# Designing a nanobody against an HU family protein

The surface this nanobody covered joined two helices, one near each end of the target chain, with a hydrophobic patch of strand and loop and the C-terminal tail. The target was an HU family DNA-binding protein from Candidatus Midichloriaceae. Nothing was tested at the bench: all structures and effects on binding were predicted by a model.

The target sequence, possibly one domain of the protein: MNKSDFVDGLSKELGKSKAETARLLDSVLKHVVNTVTQNDELQFIGFGTFKKKDIAERKVRTPKGTVAKVRAQKRISFTVGKEFKRIVNGE

The starting nanobody: QVQLVESGGGLVQAGDSLTLSCAASGRTEDIYYMGWFRQHPGKEREFVASINWISGSTYYADSVKGRFTISRDDVKNMVYLQMNSLKPEDTAVYYCAALVPTDKTRLLSFKRYWGQGTQVTVSS

Folding the sequences together gives this model.
Amino acid sequence: MNKSDFVDGLSKELGKSKAETARLLDSVLKHVVNTVTQNDELQFIGFGTFKKKDIAERKVRTPKGTVAKVRAQKRISFTVGKEFKRIVNGE
Amino acid sequence: QVQLVESGGGLVQAGDSLTLSCAASGRTEDIYYMGWFRQHPGKEREFVASINWISGSTYYADSVKGRFTISRDDVKNMVYLQMNSLKPEDTAVYYCAALVPTDKTRLLSFKRYWGQGTQVTVSS
Repeated sequence: MNKSDFVDGLSKELGKSKAETARLLDSVLKHVVNTVTQNDELQFIGFGTFKKKDIAERKVRTPKGTVAKVRAQKRISFTVGKEFKRIVNGE
Repeated sequence: QVQLVESGGGLVQAGDSLTLSCAASGRTEDIYYMGWFRQHPGKEREFVASINWISGSTYYADSVKGRFTISRDDVKNMVYLQMNSLKPEDTAVYYCAALVPTDKTRLLSFKRYWGQGTQVTVSS
């Protein structure tokens, strides 16, 4: 299932056009990204939690024996909520 | 509370057709999905087919696509499974299921209700 198939089903459920539904979905996903950019955590109870962790710059020795930098970056993770797991497992 | 009662199971020959029925009663006004699962001997329940109660959209497991058809009667609160071109591997206990929100203000606040099951046996 891709985004188009997802929007098709959702638009029928909402009673909205596919175009309007796609715009709403895009807005939701953009807001999730912006929220995690500005905060370390975004929790949707029952669904799951987005988390951001800072990973410091580090130096590693390459297989050729030289030293390379791995730049500082952010690690984004998602932990699935209990109700999500329960429903998917048919409970 | 929602109560589900399946009917229509039985013994048939390979290639035969069979229609299962499920009657929903109780607090049925907020049903989100209804559908069918099946349990083969010694195995876990597996998804067969579902219908979104709001949109009427239908979904099928790959193993039954093109052979099985799910449908509904909104007035009687019935869901049906038309099973065509039955195979011995379709032998299972078939369960009706309903997914119902318990708290509309909370995300994924659902309860799944099950019927007691109906046996379908397909002999070769």

Numbering is sequential along each chain, with no antibody scheme. At the start, the nanobody's CDR1 and CDR2 loops met target Lys12 and Glu13, while CDR3 covered target Phe47 and the stretch from Glu83 to Gly90. Each step mutated the best design so far, the current lead, and was compared with it.

Step 1. L107I, L108S and F110L changed CDR3 together. Leu107 had rested on target Phe47, Leu108 on Phe47, Glu83, Phe84 and Ile87, and Phe110 on Ile87, with a backbone hydrogen bond to Arg86. Predicted affinity fell sharply. The variant had no reliable pose. Trading a well-surrounded leucine for a small polar serine was a plausible cause, though the three effects could not be separated.

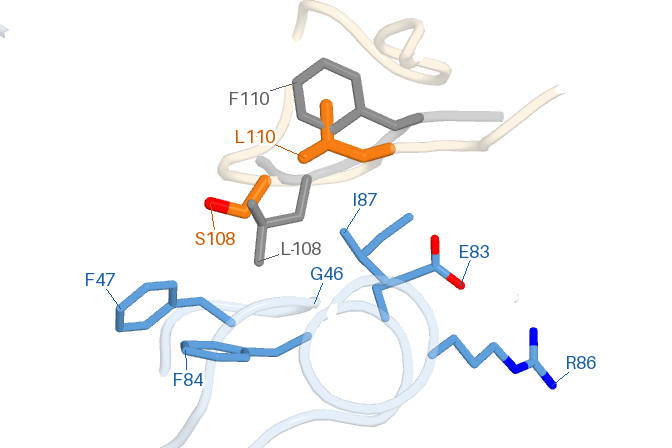
L108S and F110L near target Phe47, Phe84 and Ile87, with old side chains in gray, new ones in orange and target residues in blue. These views use one predicted model apiece and draw its polar contacts as dashes; the text counts only contacts that most of the models share.

Step 2. S55M lengthened a CDR2 serine that lay against target Lys12. The result was a large predicted loss. The model could not place the nanobody with confidence, perhaps because there was too little room for methionine beside the helix.

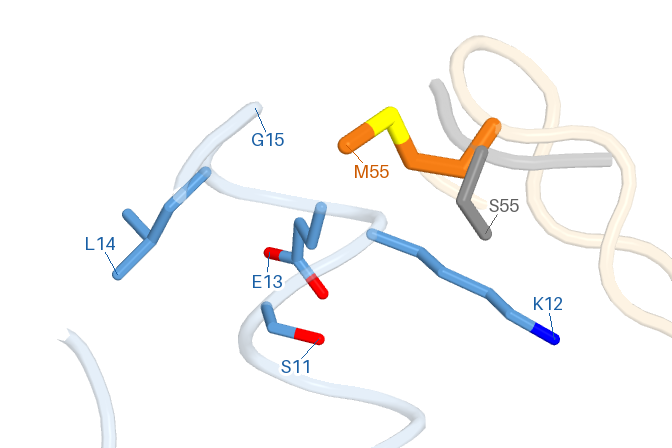
S55M laid onto the earlier pose, beside target Ser11 to Gly15.

Step 3. R112Q replaced a CDR3 arginine that hydrogen-bonded to the backbone of target Ile87 and Gly90 and leaned on Gly90. Predicted affinity dropped steeply. No dependable complex emerged. Glutamine can also donate hydrogen bonds, but it may have lacked the size to cover this helix end.

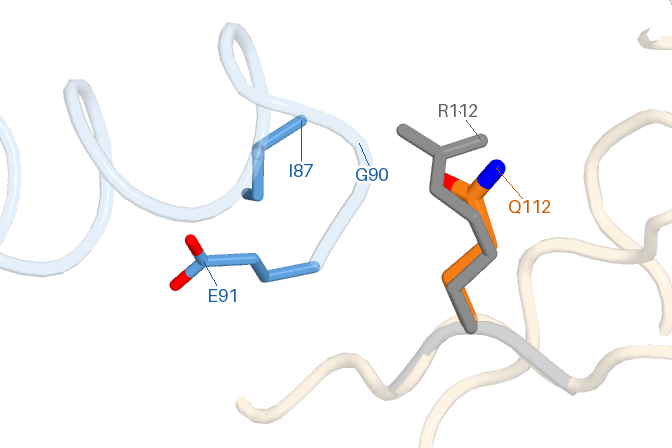
R112Q overlaid on the earlier pose, with target Ile87, Gly90 and Glu91.

Step 4. L99I, L107I and R112K were all conservative swaps. Leu99 had grazed target Ile87, Leu107 had met Phe47, and Arg112 had bonded to the target backbone. Together they brought a large predicted loss. With the pose uncertain, no single mutation could be blamed, but keeping charge and hydrophobicity was evidently not enough.

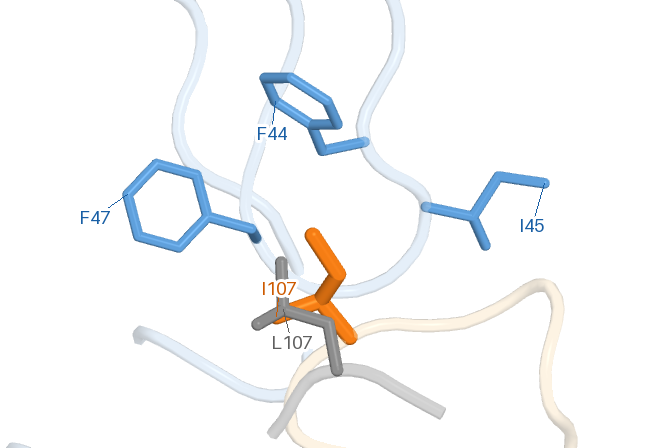
L107I near target Phe44, Ile45 and Phe47.

Step 5. S55Y put an aromatic ring in place of the serine touching target Lys12. Predicted affinity fell a long way. The new contacts could not be established, but a second bulky residue faring like methionine suggested a tight space.

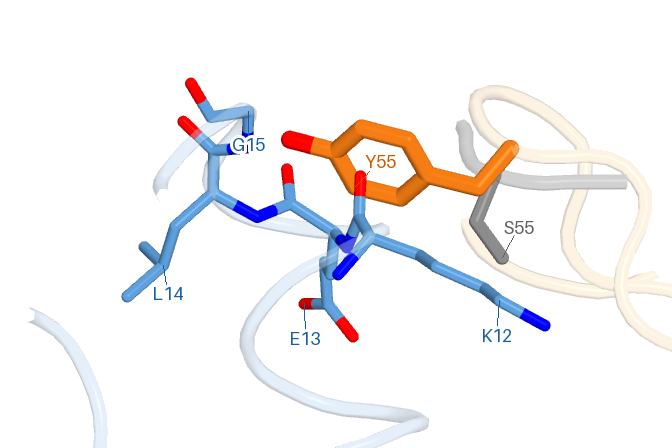
S55Y placed on the earlier pose, next to target Lys12 to Gly15.

Step 6. L108R introduced a charge where leucine sat among target Phe47, Glu83, Phe84 and Ile87. This gave a predicted loss. There was no trustworthy pose to inspect. Arginine might have paired with Glu83, but the otherwise hydrophobic surroundings probably suited it poorly.

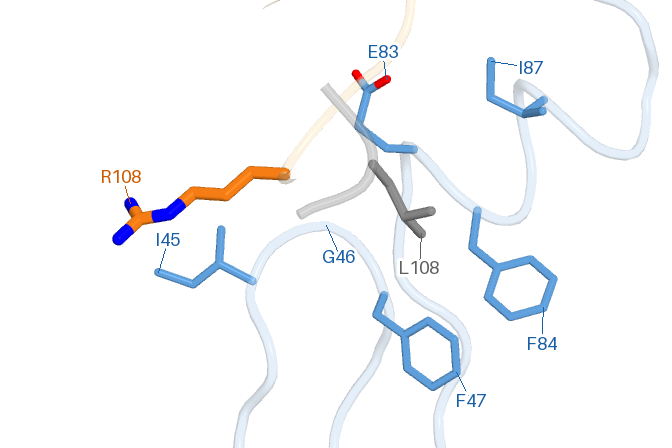
L108R among target Phe47, Glu83, Phe84 and Ile87.

Step 7. M34T altered a CDR1 methionine with no lasting target contact. Predicted affinity was about unchanged, and the current lead stayed. Threonine made no steady contact either, which likely explained the indifference.

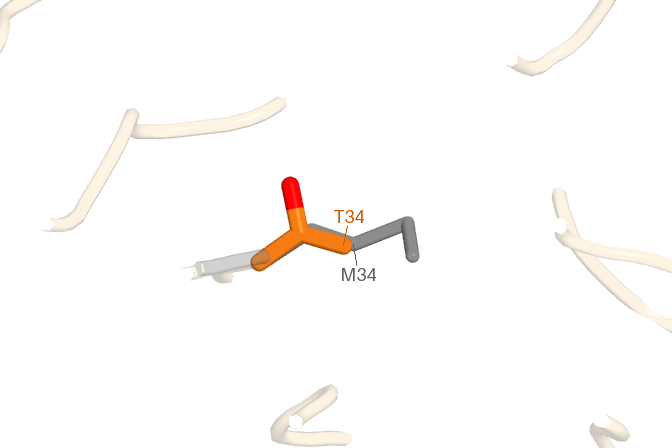
M34T, with no target residue close enough to draw.

Step 8. Y32L replaced the CDR1 tyrosine that lay against target Glu13 and hydrogen-bonded to it. A large predicted loss followed. The nanobody's placement became uncertain. Leucine has neither a flat ring nor a hydroxyl to offer the glutamate, and either could have mattered.

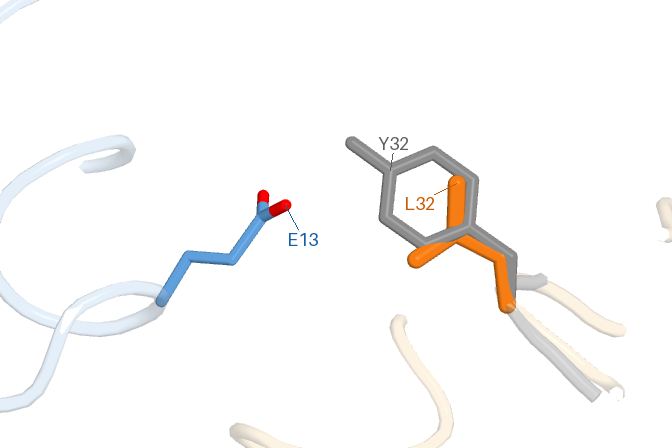
Y32L superimposed on the earlier pose, with target Glu13.

Step 9. L107E swapped the leucine on target Phe47 for glutamate. Predicted affinity rose, and the variant became the current lead. Glu107 lay against target Ile45. Nanobody Leu108 gave up target Phe84 and Ile87 but gained contact with Gly46 and a backbone-to-backbone hydrogen bond with Ile45, while nanobody Leu99 settled onto Ile87. With no salt bridge appearing, the benefit may have come from a reseated loop more than from the charge.

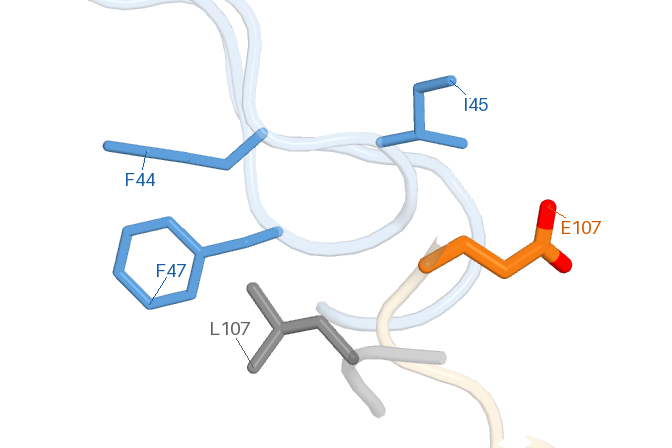
L107E beside target Phe44, Ile45 and Phe47.

Step 10. S109G removed the side chain of a CDR3 serine that only brushed target Glu83. Predicted affinity fell. Glycine brushed the same residue, so the contacts did not explain the result. Extra flexibility may have been costly in this version of the loop.

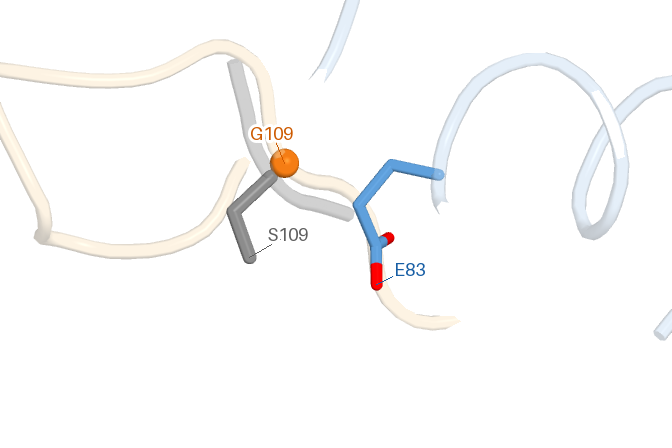
S109G near target Glu83.

Step 11. S55K, L99T and R112S came together. In the current lead, Ser55 touched target Lys12 and Glu13, and Leu99 touched Ile87. Arg112 bonded to the backbone of target Ile87 and Glu91 and lay along Gly90 and Glu91. The predicted loss was large. No convincing pose remained. Crowding at 55 and lost coverage at 112 would fit earlier steps, though neither was isolated here.

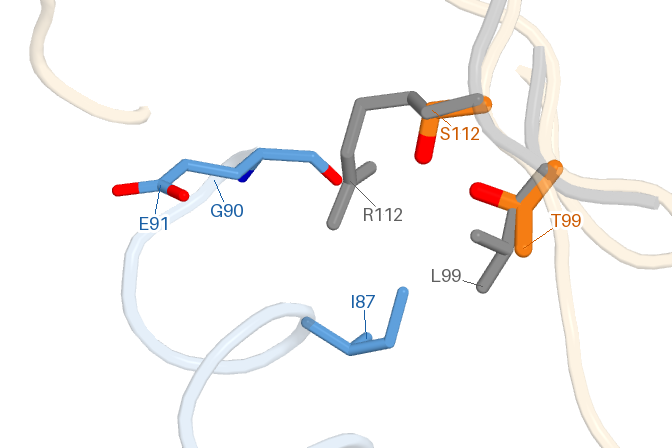
R112S and L99T laid onto the earlier pose, with target Ile87, Gly90 and Glu91.

Step 12. E107I, S109G and R112W changed the glutamate on target Ile45, the serine near Glu83 and the arginine along the tail. The combination produced a predicted gain and became the current lead. Trp112 kept a hydrogen bond to the backbone of target Ile87, covered Ile87, Gly90 and Glu91, and bonded backbone to backbone with Glu91. Ile107 grazed target Phe44, and Gly109 had no steady contact. Nanobody Leu108 lost its links to target Ile45 and Gly46 and settled on Glu83, Phe84 and Ile87, while nanobody Phe110 lost a backbone hydrogen bond to Glu83. Tryptophan, a broad ring with a hydrogen-bond donor, plausibly suited the helix end, but the credit belonged to the set, which included a mutation that had hurt alone.

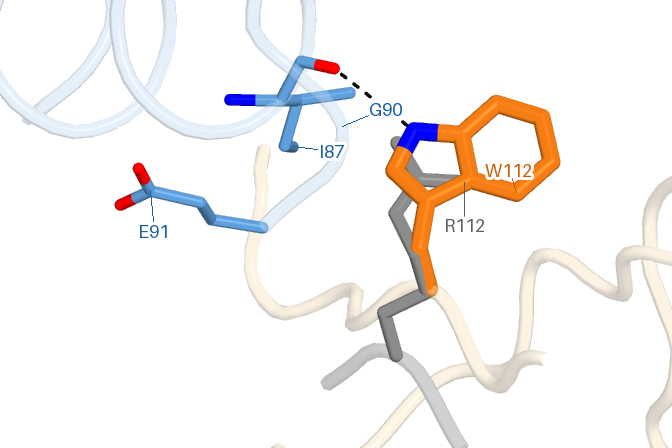
R112W with target Ile87, Gly90 and Glu91.

Step 13. T102I made a CDR3 position with no stable target contact more hydrophobic. Predicted affinity held level, and the mutation was not kept. Isoleucine found no partner either, so its extra hydrophobic surface probably went unused.

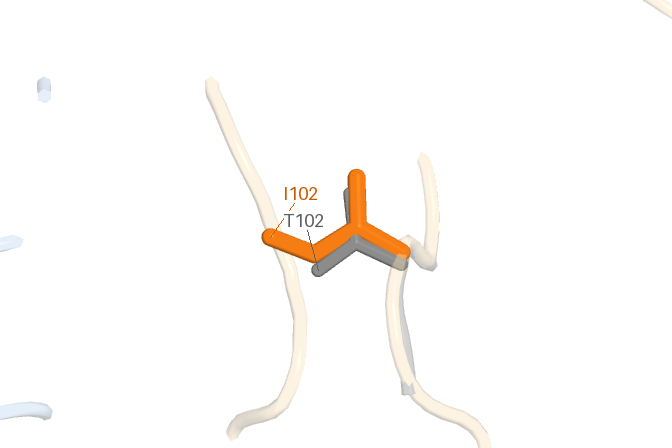
T102I, with no target residue within drawing range.

Step 14. S55G trimmed away the serine side chain beside target Lys12. There was little predicted change, so serine stayed. Glycine skimmed target Lys12 and Glu13, and nanobody Tyr59 picked up a contact with target Met1. Small size seemed to matter more here than the hydroxyl.

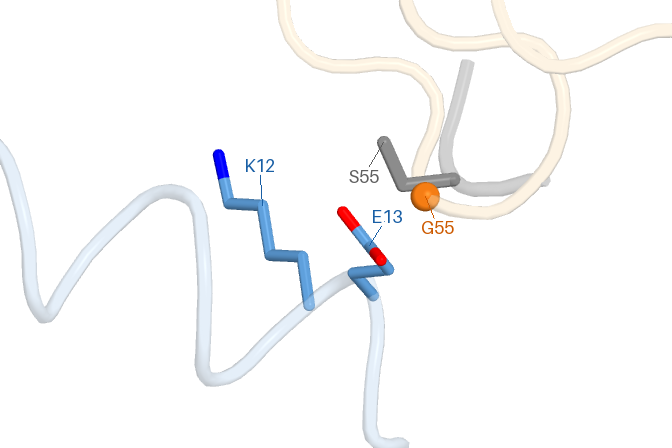
S55G beside target Lys12 and Glu13.

Step 15. Y32I substituted isoleucine for the tyrosine bonded to target Glu13. Predicted affinity fell heavily. Ile32 made no steady contact, and nanobody Leu99 slipped off target Ile87, although Ile107 gained packing against target Phe44 and Phe110 against Ile87. As with leucine, an aliphatic side chain apparently could not replace tyrosine's ring and hydroxyl.

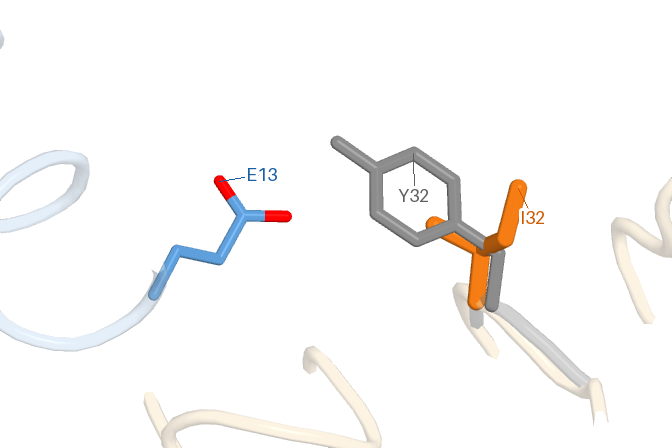
Y32I with target Glu13.

Step 16. P101R replaced a CDR3 proline that had no persistent target contact. The outcome was a predicted gain, making this the current lead. Arg101 made no steady contact itself, but nanobody Phe110 gained packing against target Ile87. Releasing proline's backbone constraint may have let the loop settle, though the contacts left the cause open.

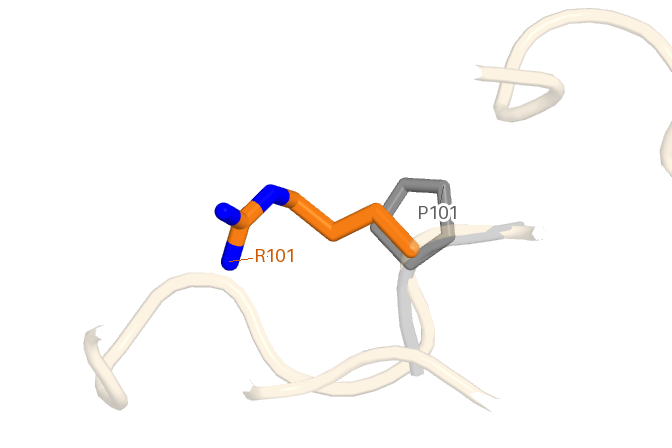
P101R, with no target residue near enough to show.

The best design overall came from step 16 and differed from the start by P101R, L107I, S109G and R112W, all in CDR3. Its predicted gain over the start was large, and its modelled interface was moderately confident.

The final nanobody: QVQLVESGGGLVQAGDSLTLSCAASGRTEDIYYMGWFRQHPGKEREFVASINWISGSTYYADSVKGRFTISRDDVKNMVYLQMNSLKPEDTAVYYCAALVRTDKTRILGFKWYWGQGTQVTVSS

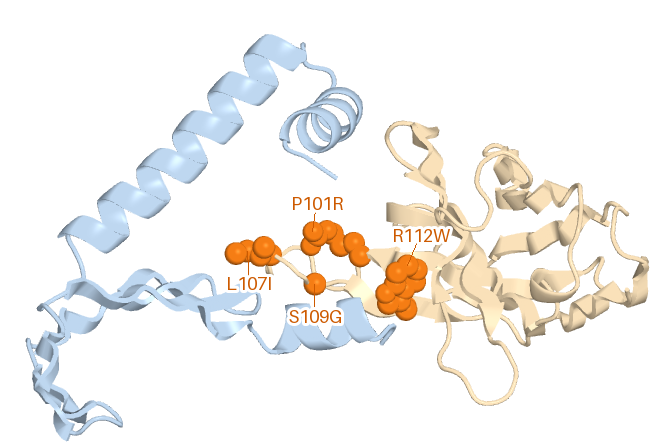
The whole final complex, with the target in pale blue, the nanobody in pale orange and side chains that differ from the start as orange spheres.

At the target's N-terminal helix, the predictions favored tyrosine at nanobody position 32, engaging target Glu13 alongside the nanobody's Asn52 and Ile54. Next to target Lys12, they favored a small residue at 55, either serine or glycine.

On the hydrophobic patch, they favored leucine at nanobody position 108, among target Phe47, Phe84 and Ile87. Around it, the nanobody's Leu99 and Phe110 rested on target Ile87 and its Ile107 on Phe44, while its Arg106 formed a salt bridge with target Glu83. At the tail, they favored a large side chain at 112 able to donate a hydrogen bond to the target backbone: arginine or, in the best combination, tryptophan. Framework Trp114 added a similar bond to target Gly90.

The predictions argued against aliphatic residues at 32, bulk at 55, arginine at 108 and a smaller polar residue at 112. Positions 107 and 109 appeared to depend on their neighbors, and arginine at 101 helped without a steady contact, so the predictions favored judging CDR3 as a whole loop.